# Shaping a minibinder to the surface of HpaR

The surface we are covering is largely helical, with a ridge of basic side chains, a patch of histidine and threonine, and a loop that presents a phenylalanine. It belongs to HpaR, the regulator of the homoprotocatechuate degradation operon in Gammaproteobacteria.

Here is the target: MEANQIEKLSEATERPQPPATRRALPMALLQARESVMSRFRPVLHEHGITEQQWRVMRVLSENDVLTAMAISEQANIFASSLSRILKTLEKHGLVVRLKSVDDARLTLIRLTEEGHDIIDQIAPESLSIYAKLEEELGGGERIELLISMLNELTELHHK

And here is our starting binder, 64 residues long: MHPLAKEFLRALRAGEYEEAKAVFDQYEDEVLSNNGDMTKEEIAEYDDVYSLAEQMYFEHLAPQ

A model of the two together, with the target as the first chain:
Amino acid sequence: MEANQIEKLSEATERPQPPATRRALPMALLQARESVMSRFRPVLHEHGITEQQWRVMRVLSENDVLTAMAISEQANIFASSLSRILKTLEKHGLVVRLKSVDDARLTLIRLTEEGHDIIDQIAPESLSIYAKLEEELGGGERIELLISMLNELTELHHK
Amino acid sequence: MHPLAKEFLRALRAGEYEEAKAVFDQYEDEVLSNNGDMTKEEIAEYDDVYSLAEQMYFEHLAPQ
């Protein structure tokens, strides 16, 4: 075995493990997100909505109008995917495209009244899911603490 | 299972992440273009495939 190969094997077998909290944090977040979303997907699917469509609709419900770029960033949707997702939502009457009067190159997107109605139809079921999560996690104070910590983590990224 | 979803899973399991992403883009183009009225089963498959593509992207393709 060449000396270079021996050195590489030594490095692999003796490399310090990263601290458990660092190594585990990204995976814990991914697994936690999946666990939470797996509860909501059946409700979304019964209403004919994909999770990605739901992300777009939620972002638009919290804003008056957005560009496609802003939607992609705020909803964490692949830019390559968003154009097709918006076409489907528009076909079903859930969003509309508008031209900016100040810049005709910009396409603005807005949630329609029908889109808001879908969110309202889902709301009771989503509240029920949230209430059960709250109970399973030990109450409202624990949920609020968790959300607060996640928001704080997100804010560090913007620094 | 949609043939492109099968191919996406094959590429993903083989660690061929750039190929898997390209196959995912083809899959998405076909399922969203052919029919804006997906069945419940097609919606569930799409969400599963998208979730896997998203995890793969963050773990293997996103800039570090």

The binder's second helix lies along target Ser81 and Arg84. Its third helix runs from target His45 and Thr50, past Phe78, toward Met27. All structures here are modeled, so every effect on binding is a prediction, not a measurement. Each mutant carries one or more swaps in the binder and is compared with the incumbent, the best design so far.

## 1. K21N+E28N

We begin with K21N+E28N, a large predicted loss. In the second helix, binder Lys21 rests against target Phe78, and the shorter asparagine gives up that contact. Binder Asn28 still hydrogen-bonds to target Ser81, as the glutamate does, but brings no negative charge to the neighborhood of target Arg84. Either swap could be responsible.

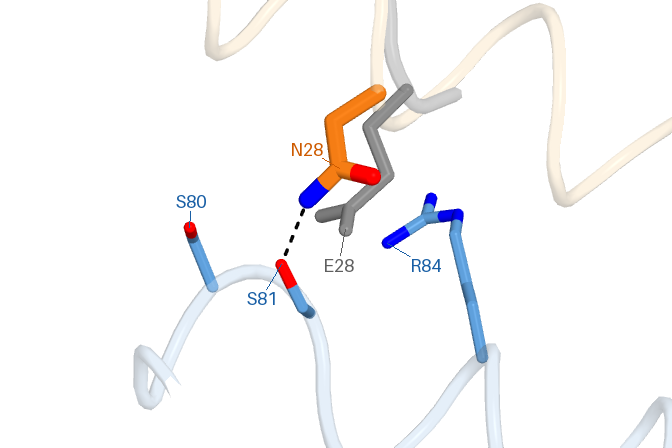
E28N beside target Ser80, Ser81 and Arg84, with the old side chain in gray, the new one in orange and target residues in blue. Only one of the repeated predictions is pictured each time, with dashes for its possible hydrogen bonds; a bond that most other predictions lack is treated as absent in the text.

## 2. F24R

F24R gives a predicted loss. Binder Phe24, also in the second helix, packs against target Phe78, whereas arginine hydrogen-bonds to target Ser80. Binder Lys21 and Tyr50 let go of that target ring too. New contacts with target Arg84, including a salt bridge from binder Asp25, apparently cannot make up for this.

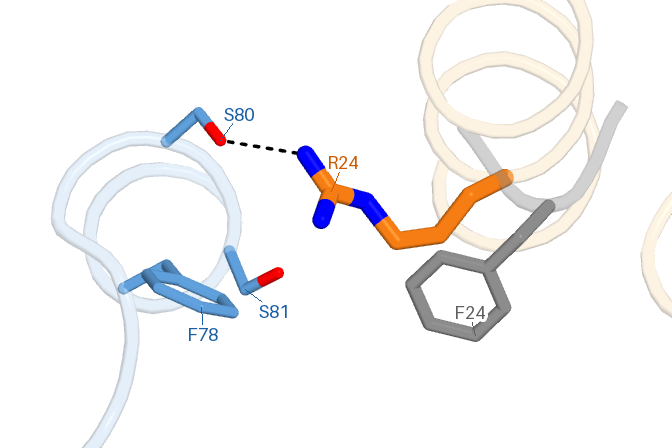
F24R with target Phe78, Ser80 and Ser81.

## 3. G36S+I43F+A53D+E59P

For G36S+I43F+A53D+E59P, the predicted loss is large, and the model cannot place the binder reliably. Binder Ile43 normally sits against target His45, Gly48 and Thr50, where a rigid ring may not fit. The other swaps enlarge a loop glycine, put a charge beside target Phe78, and introduce helix-breaking proline where the binder meets target Met27. We cannot separate these effects.

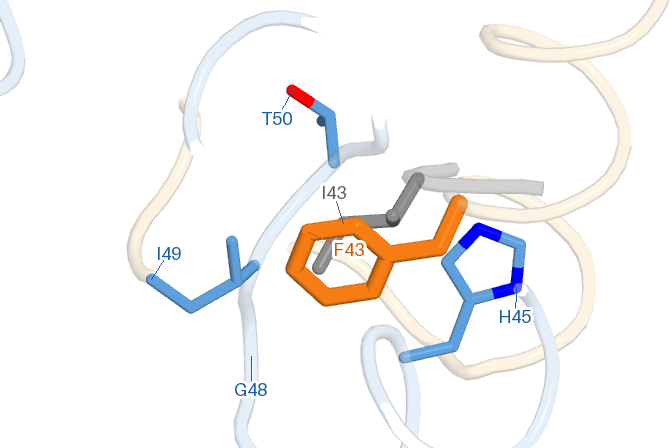
I43F with target His45, Gly48, Ile49 and Thr50.

## 4. I43V+A44E+Y50F+E59P

I43V+A44E+Y50F+E59P also brings a large predicted loss, with no dependable binding mode. Valine shortens the side chain at binder position 43, glutamate adds charge near target His45, and the proline returns. Phenylalanine removes the hydroxyl of binder Tyr50, a residue that hydrogen-bonds to the backbone of target Phe78. Any of these might contribute.

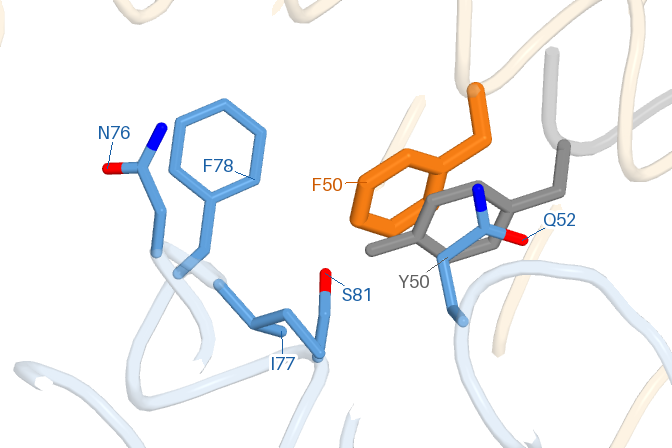
Y50F with target Gln52, Asn76, Ile77, Phe78 and Ser81.

## 5. L32S+D47S+Y50R+Y57V

With L32S+D47S+Y50R+Y57V we see a large predicted loss and no convincing complex. All the replaced residues touch the target. Binder Leu32 leans on target Arg84, while binder Asp47 hydrogen-bonds to target His45 and the backbone of target Glu51. Both binder tyrosines pack against target Phe78. Stripping away so much at once probably leaves too little to orient the helices.

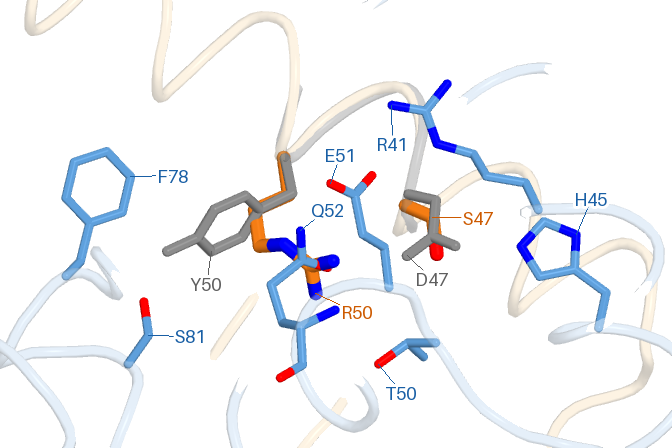
Y50R and D47S, overlaid on the incumbent's pose, with target Arg41, His45, Thr50, Glu51, Gln52 and Phe78.

## 6. F24Y+E28N+Y50F+E59S

F24Y+E28N+Y50F+E59S comes out as a predicted loss. The binder shifts, and its positions 21, 24 and 50 all part from target Phe78. Binder Asn28 keeps the hydrogen bond to target Ser81, but binder Ser59 only grazes target Met27. New hydrogen bonds to target Arg84 and Gln52 seem a poor trade for the lost packing.

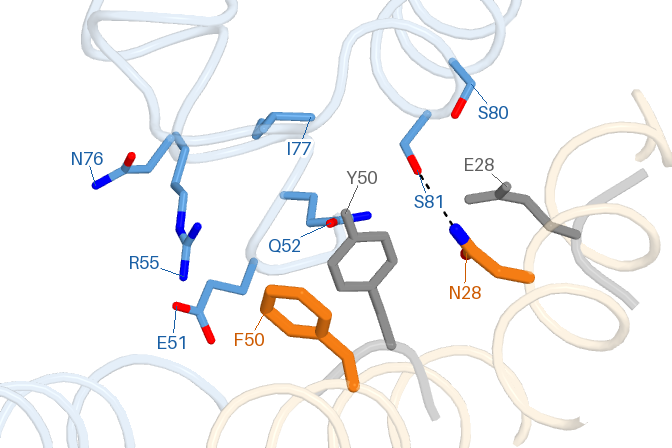
Y50F and E28N with target Gln52, Arg55, Ile77, Ser80 and Ser81.

## 7. I43M

The single swap I43M yields a predicted gain. Near the start of the binder's third helix, methionine keeps the isoleucine's contacts with target His45, Gly48 and Thr50 and also reaches target Ile49. A longer, unbranched side chain plausibly follows this loop more closely. Farther along, binder Glu54 now packs against target Phe78. This mutant becomes the incumbent.

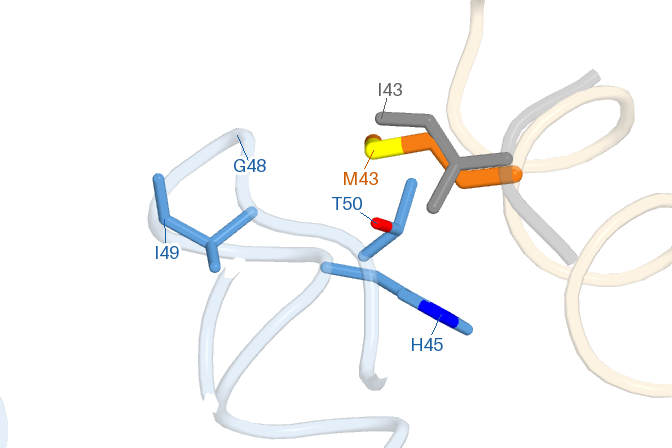
I43M with target His45, Gly48, Ile49 and Thr50.

## 8. Y50F+A53M

Y50F+A53M produces a predicted loss. Binder Met53 reaches target Phe78, which the alanine hardly touches. But binder Phe50 loses both the tyrosine's backbone hydrogen bond and its packing on that residue, and binder Phe24 and Glu54 disengage from it as well. The hydroxyl may hold the ring in position, although this pair of swaps cannot prove it.

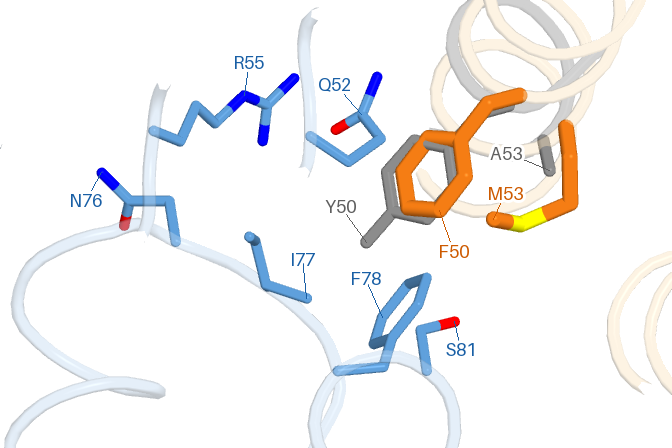
Y50F and A53M with target Gln52, Arg55, Ile77, Phe78 and Ser81.

## 9. F58Y

F58Y leaves predicted binding essentially unchanged. Late in the third helix, binder Phe58 lies against target Pro26 and Leu30, while tyrosine makes no lasting contact. This peripheral packing seems to count for little, and the incumbent keeps its phenylalanine.

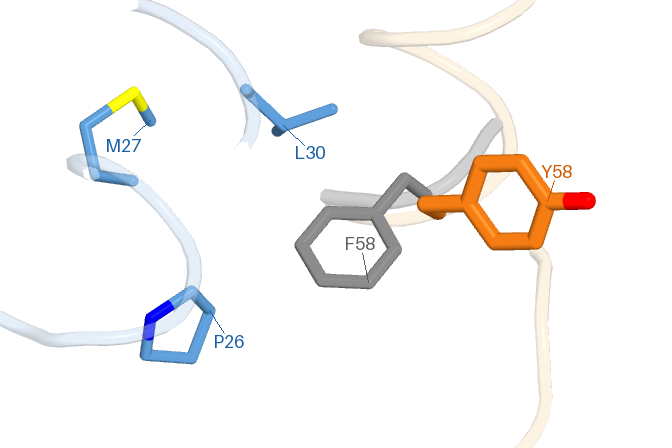
F58Y with target Pro26, Met27 and Leu30.

## 10. S33V+A53R

From S33V+A53R we get a predicted gain. Binder Ser33, late in the second helix, has no stable partner, but valine packs against target Arg84 and Lys87. Binder Arg53 lies against target Phe78. Remember that arginine and lysine have long hydrocarbon stems, which offer packing surface on either side of an interface.

Binder Asp25 also gains a salt bridge to target Arg84, and binder Leu32 meets target Ile85. Meanwhile binder Lys21 and Phe24 leave target Phe78, and binder Asn35 leaves target Lys91. We cannot divide the credit, and both swaps enter the incumbent.

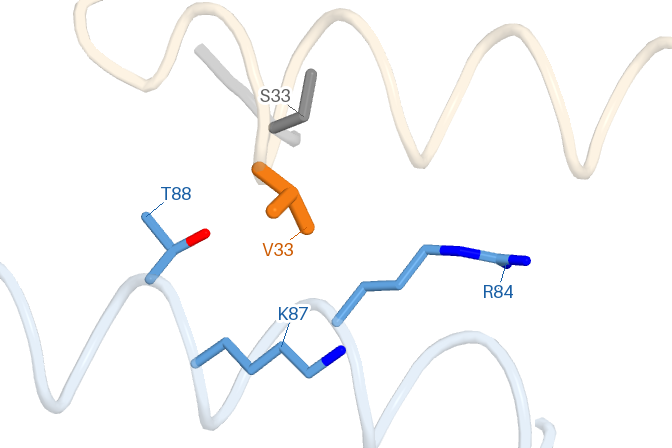
S33V with target Arg84, Lys87 and Thr88.

## 11. D25N

D25N is about neutral in the prediction. Binder Asp25 trades its salt bridge to target Arg84 for an asparagine hydrogen bond, and binder Leu32 slips off target Ile85. This particular charge looks dispensable, perhaps because other binder acids lie nearby. The incumbent stays.

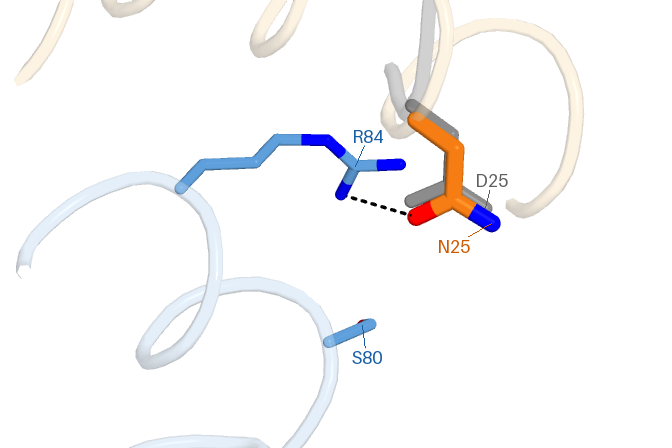
D25N with target Ser80 and Arg84.

## 12. D25N+D29E+M38L+P63A

D25N+D29E+M38L+P63A delivers a predicted gain. Binder Glu29 preserves the aspartate's salt bridge to target Arg84 with a longer side chain, while binder Asn25 now only brushes that arginine. Binder Leu38 remains marginal at target Thr50, and binder position 63 has no regular partner before or after. The contacts do not explain the improvement. All four swaps are carried forward.

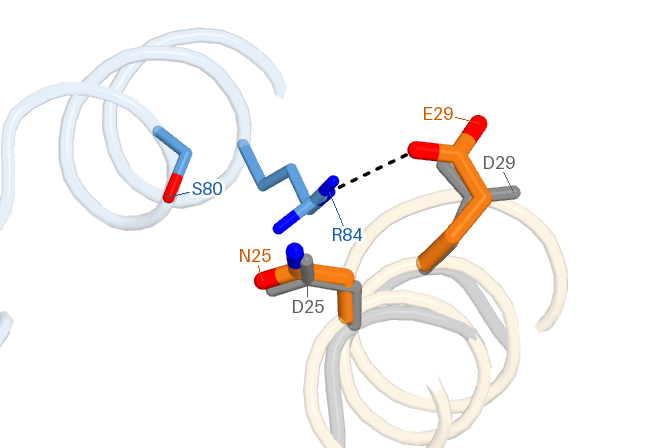
D25N and D29E with target Ser80 and Arg84.

## 13. E28K+Y46F

E28K+Y46F leads to a large predicted loss, and the binder's placement becomes uncertain. In the incumbent, binder Glu28 both hydrogen-bonds to target Ser81 and forms a salt bridge with target Arg84. Lysine would put positive charge against positive charge. That is a likely cause, though binder Tyr46 also loses its hydroxyl beside target Thr50 and Gln52.

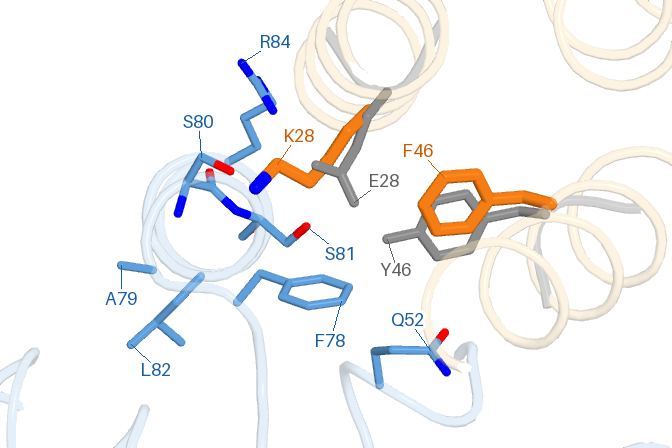
E28K and Y46F, overlaid on the incumbent's pose, with target Gln52, Phe78, Ser81 and Arg84.

## 14. E28I+K40R

A large predicted loss follows E28I+K40R, again without a trustworthy complex. Isoleucine at binder position 28 can make neither of the glutamate's polar bonds. Arginine at binder position 40 retains the charge that pairs with target Glu46, so it looks the milder change, but it is not tested alone.

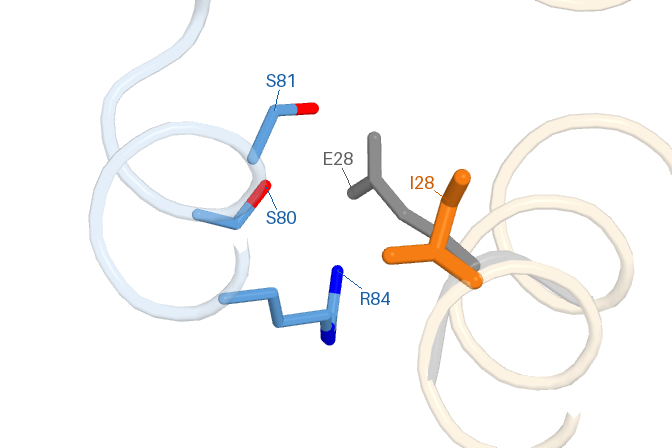
E28I, overlaid on the incumbent's pose, with target Ser80, Ser81 and Arg84.

## 15. E28Q

E28Q by itself causes a large predicted loss, and the model settles on no reliable arrangement. Glutamine has nearly the shape of glutamate and can still hydrogen-bond, but it is uncharged. This is our cleanest evidence that the binder needs a carboxylate beside target Ser81 and Arg84, and it fits the losses with asparagine, lysine and isoleucine here.

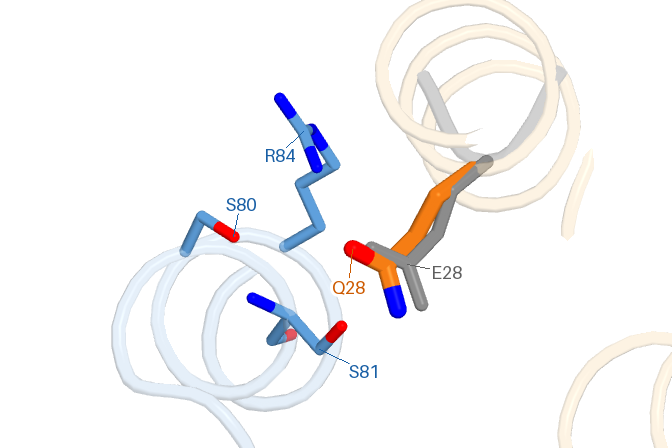
E28Q, overlaid on the incumbent's pose, with target Ser80, Ser81 and Arg84.

## 16. F24D

For F24D, the result is a large predicted loss with no well-defined docking. By now binder Phe24 only skims target Ser81, so direct contacts do not account for this. The ring may support the binder's own helical packing, which a small charged side chain could disturb.

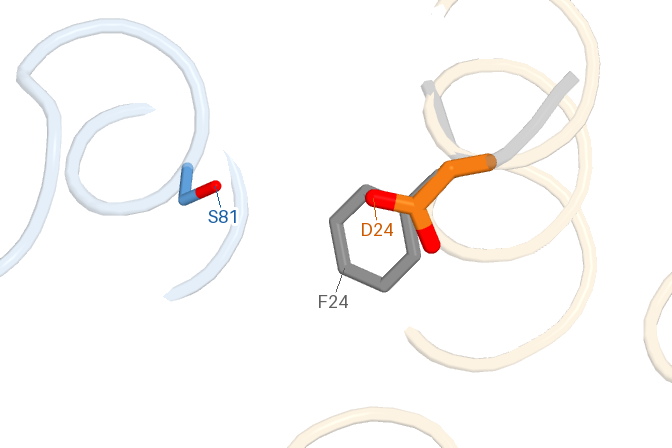
F24D with target Ser81.

## 17. L38D+E54R

L38D+E54R registers a large predicted loss and leaves the binding mode unresolved. Binder Glu54 forms a salt bridge with target Arg55 and packs against target Phe78, so arginine would turn attraction into repulsion. Aspartate also replaces a nonpolar binder loop residue near target Thr50, and may share the blame.

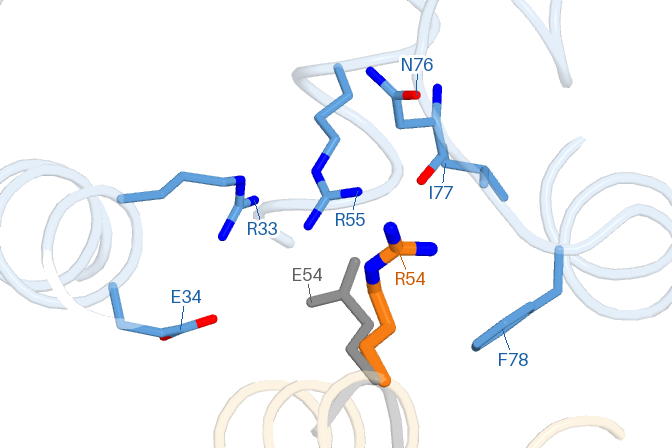
E54R, overlaid on the incumbent's pose, with target Arg33, Glu34, Arg55 and Phe78.

## 18. S51K+E59V

With S51K+E59V, there is a predicted loss. Binder Ser51 hydrogen-bonds to target Glu34. Lysine makes a salt bridge there instead, but also comes close to positively charged target Arg41, which may cancel the benefit. Binder Val59, for its part, drops the glutamate's contact with target Met27.

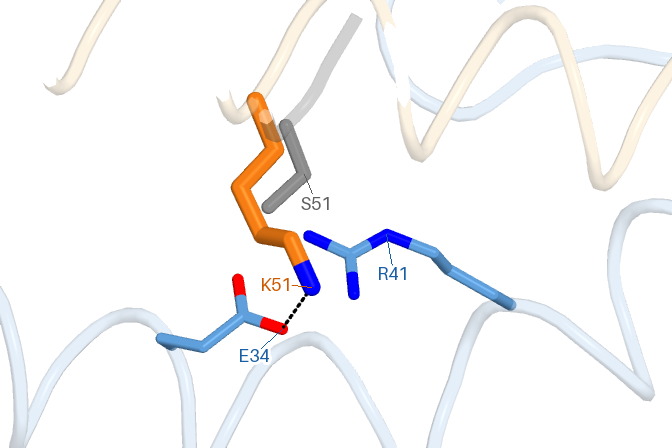
S51K with target Glu34 and Arg41.

## What the predictions favor on this surface

The best design is mutant 12, carrying D25N+D29E+S33V+M38L+I43M+A53R+P63A. It shows a large predicted gain over the start, and its interface is modeled with confidence.

Its sequence is: MHPLAKEFLRALRAGEYEEAKAVFNQYEEEVLVNNGDLTKEEMAEYDDVYSLREQMYFEHLAAQ

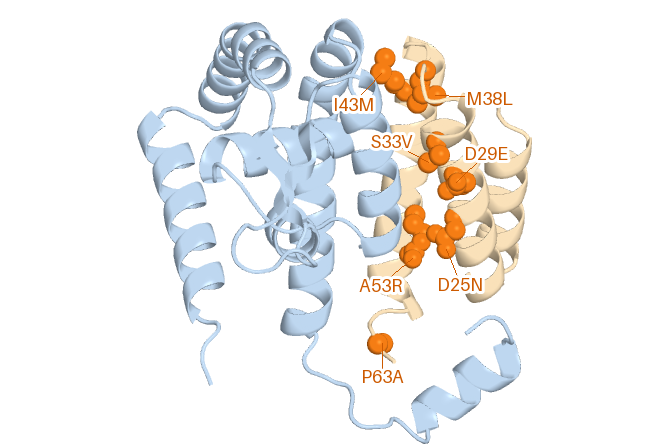
The final complex, with the target in pale blue, the binder in pale orange and side chains that differ from the start as orange spheres.

Along the target's basic ridge, the predictions favor acid and nonpolar packing together. Binder Glu28 is the clearest requirement, joining target Ser81 and Arg84, with binder Glu29 alongside. Binder Leu32 and Val33 cover the stems of target Arg84 and Lys87.

At the target loop from Gly48 to Thr50, they favor flexible methionine at binder position 43. Nearby, binder Asp47 supplies hydrogen bonds, although its contribution is never isolated. Target Phe78 is best surrounded by rings and long side chains, here binder Tyr50, Arg53, Glu54 and Tyr57. Every mutant replacing binder Tyr50 is a predicted loss, though always with other swaps present.

The predictions argue against neutralizing binder Glu28 or putting a charge in place of binder Phe24. More tentatively, they disfavor proline in the third helix and positive charges facing target Arg41, Arg55 or Arg84. Binder positions 25 and 58 appear to tolerate conservative changes.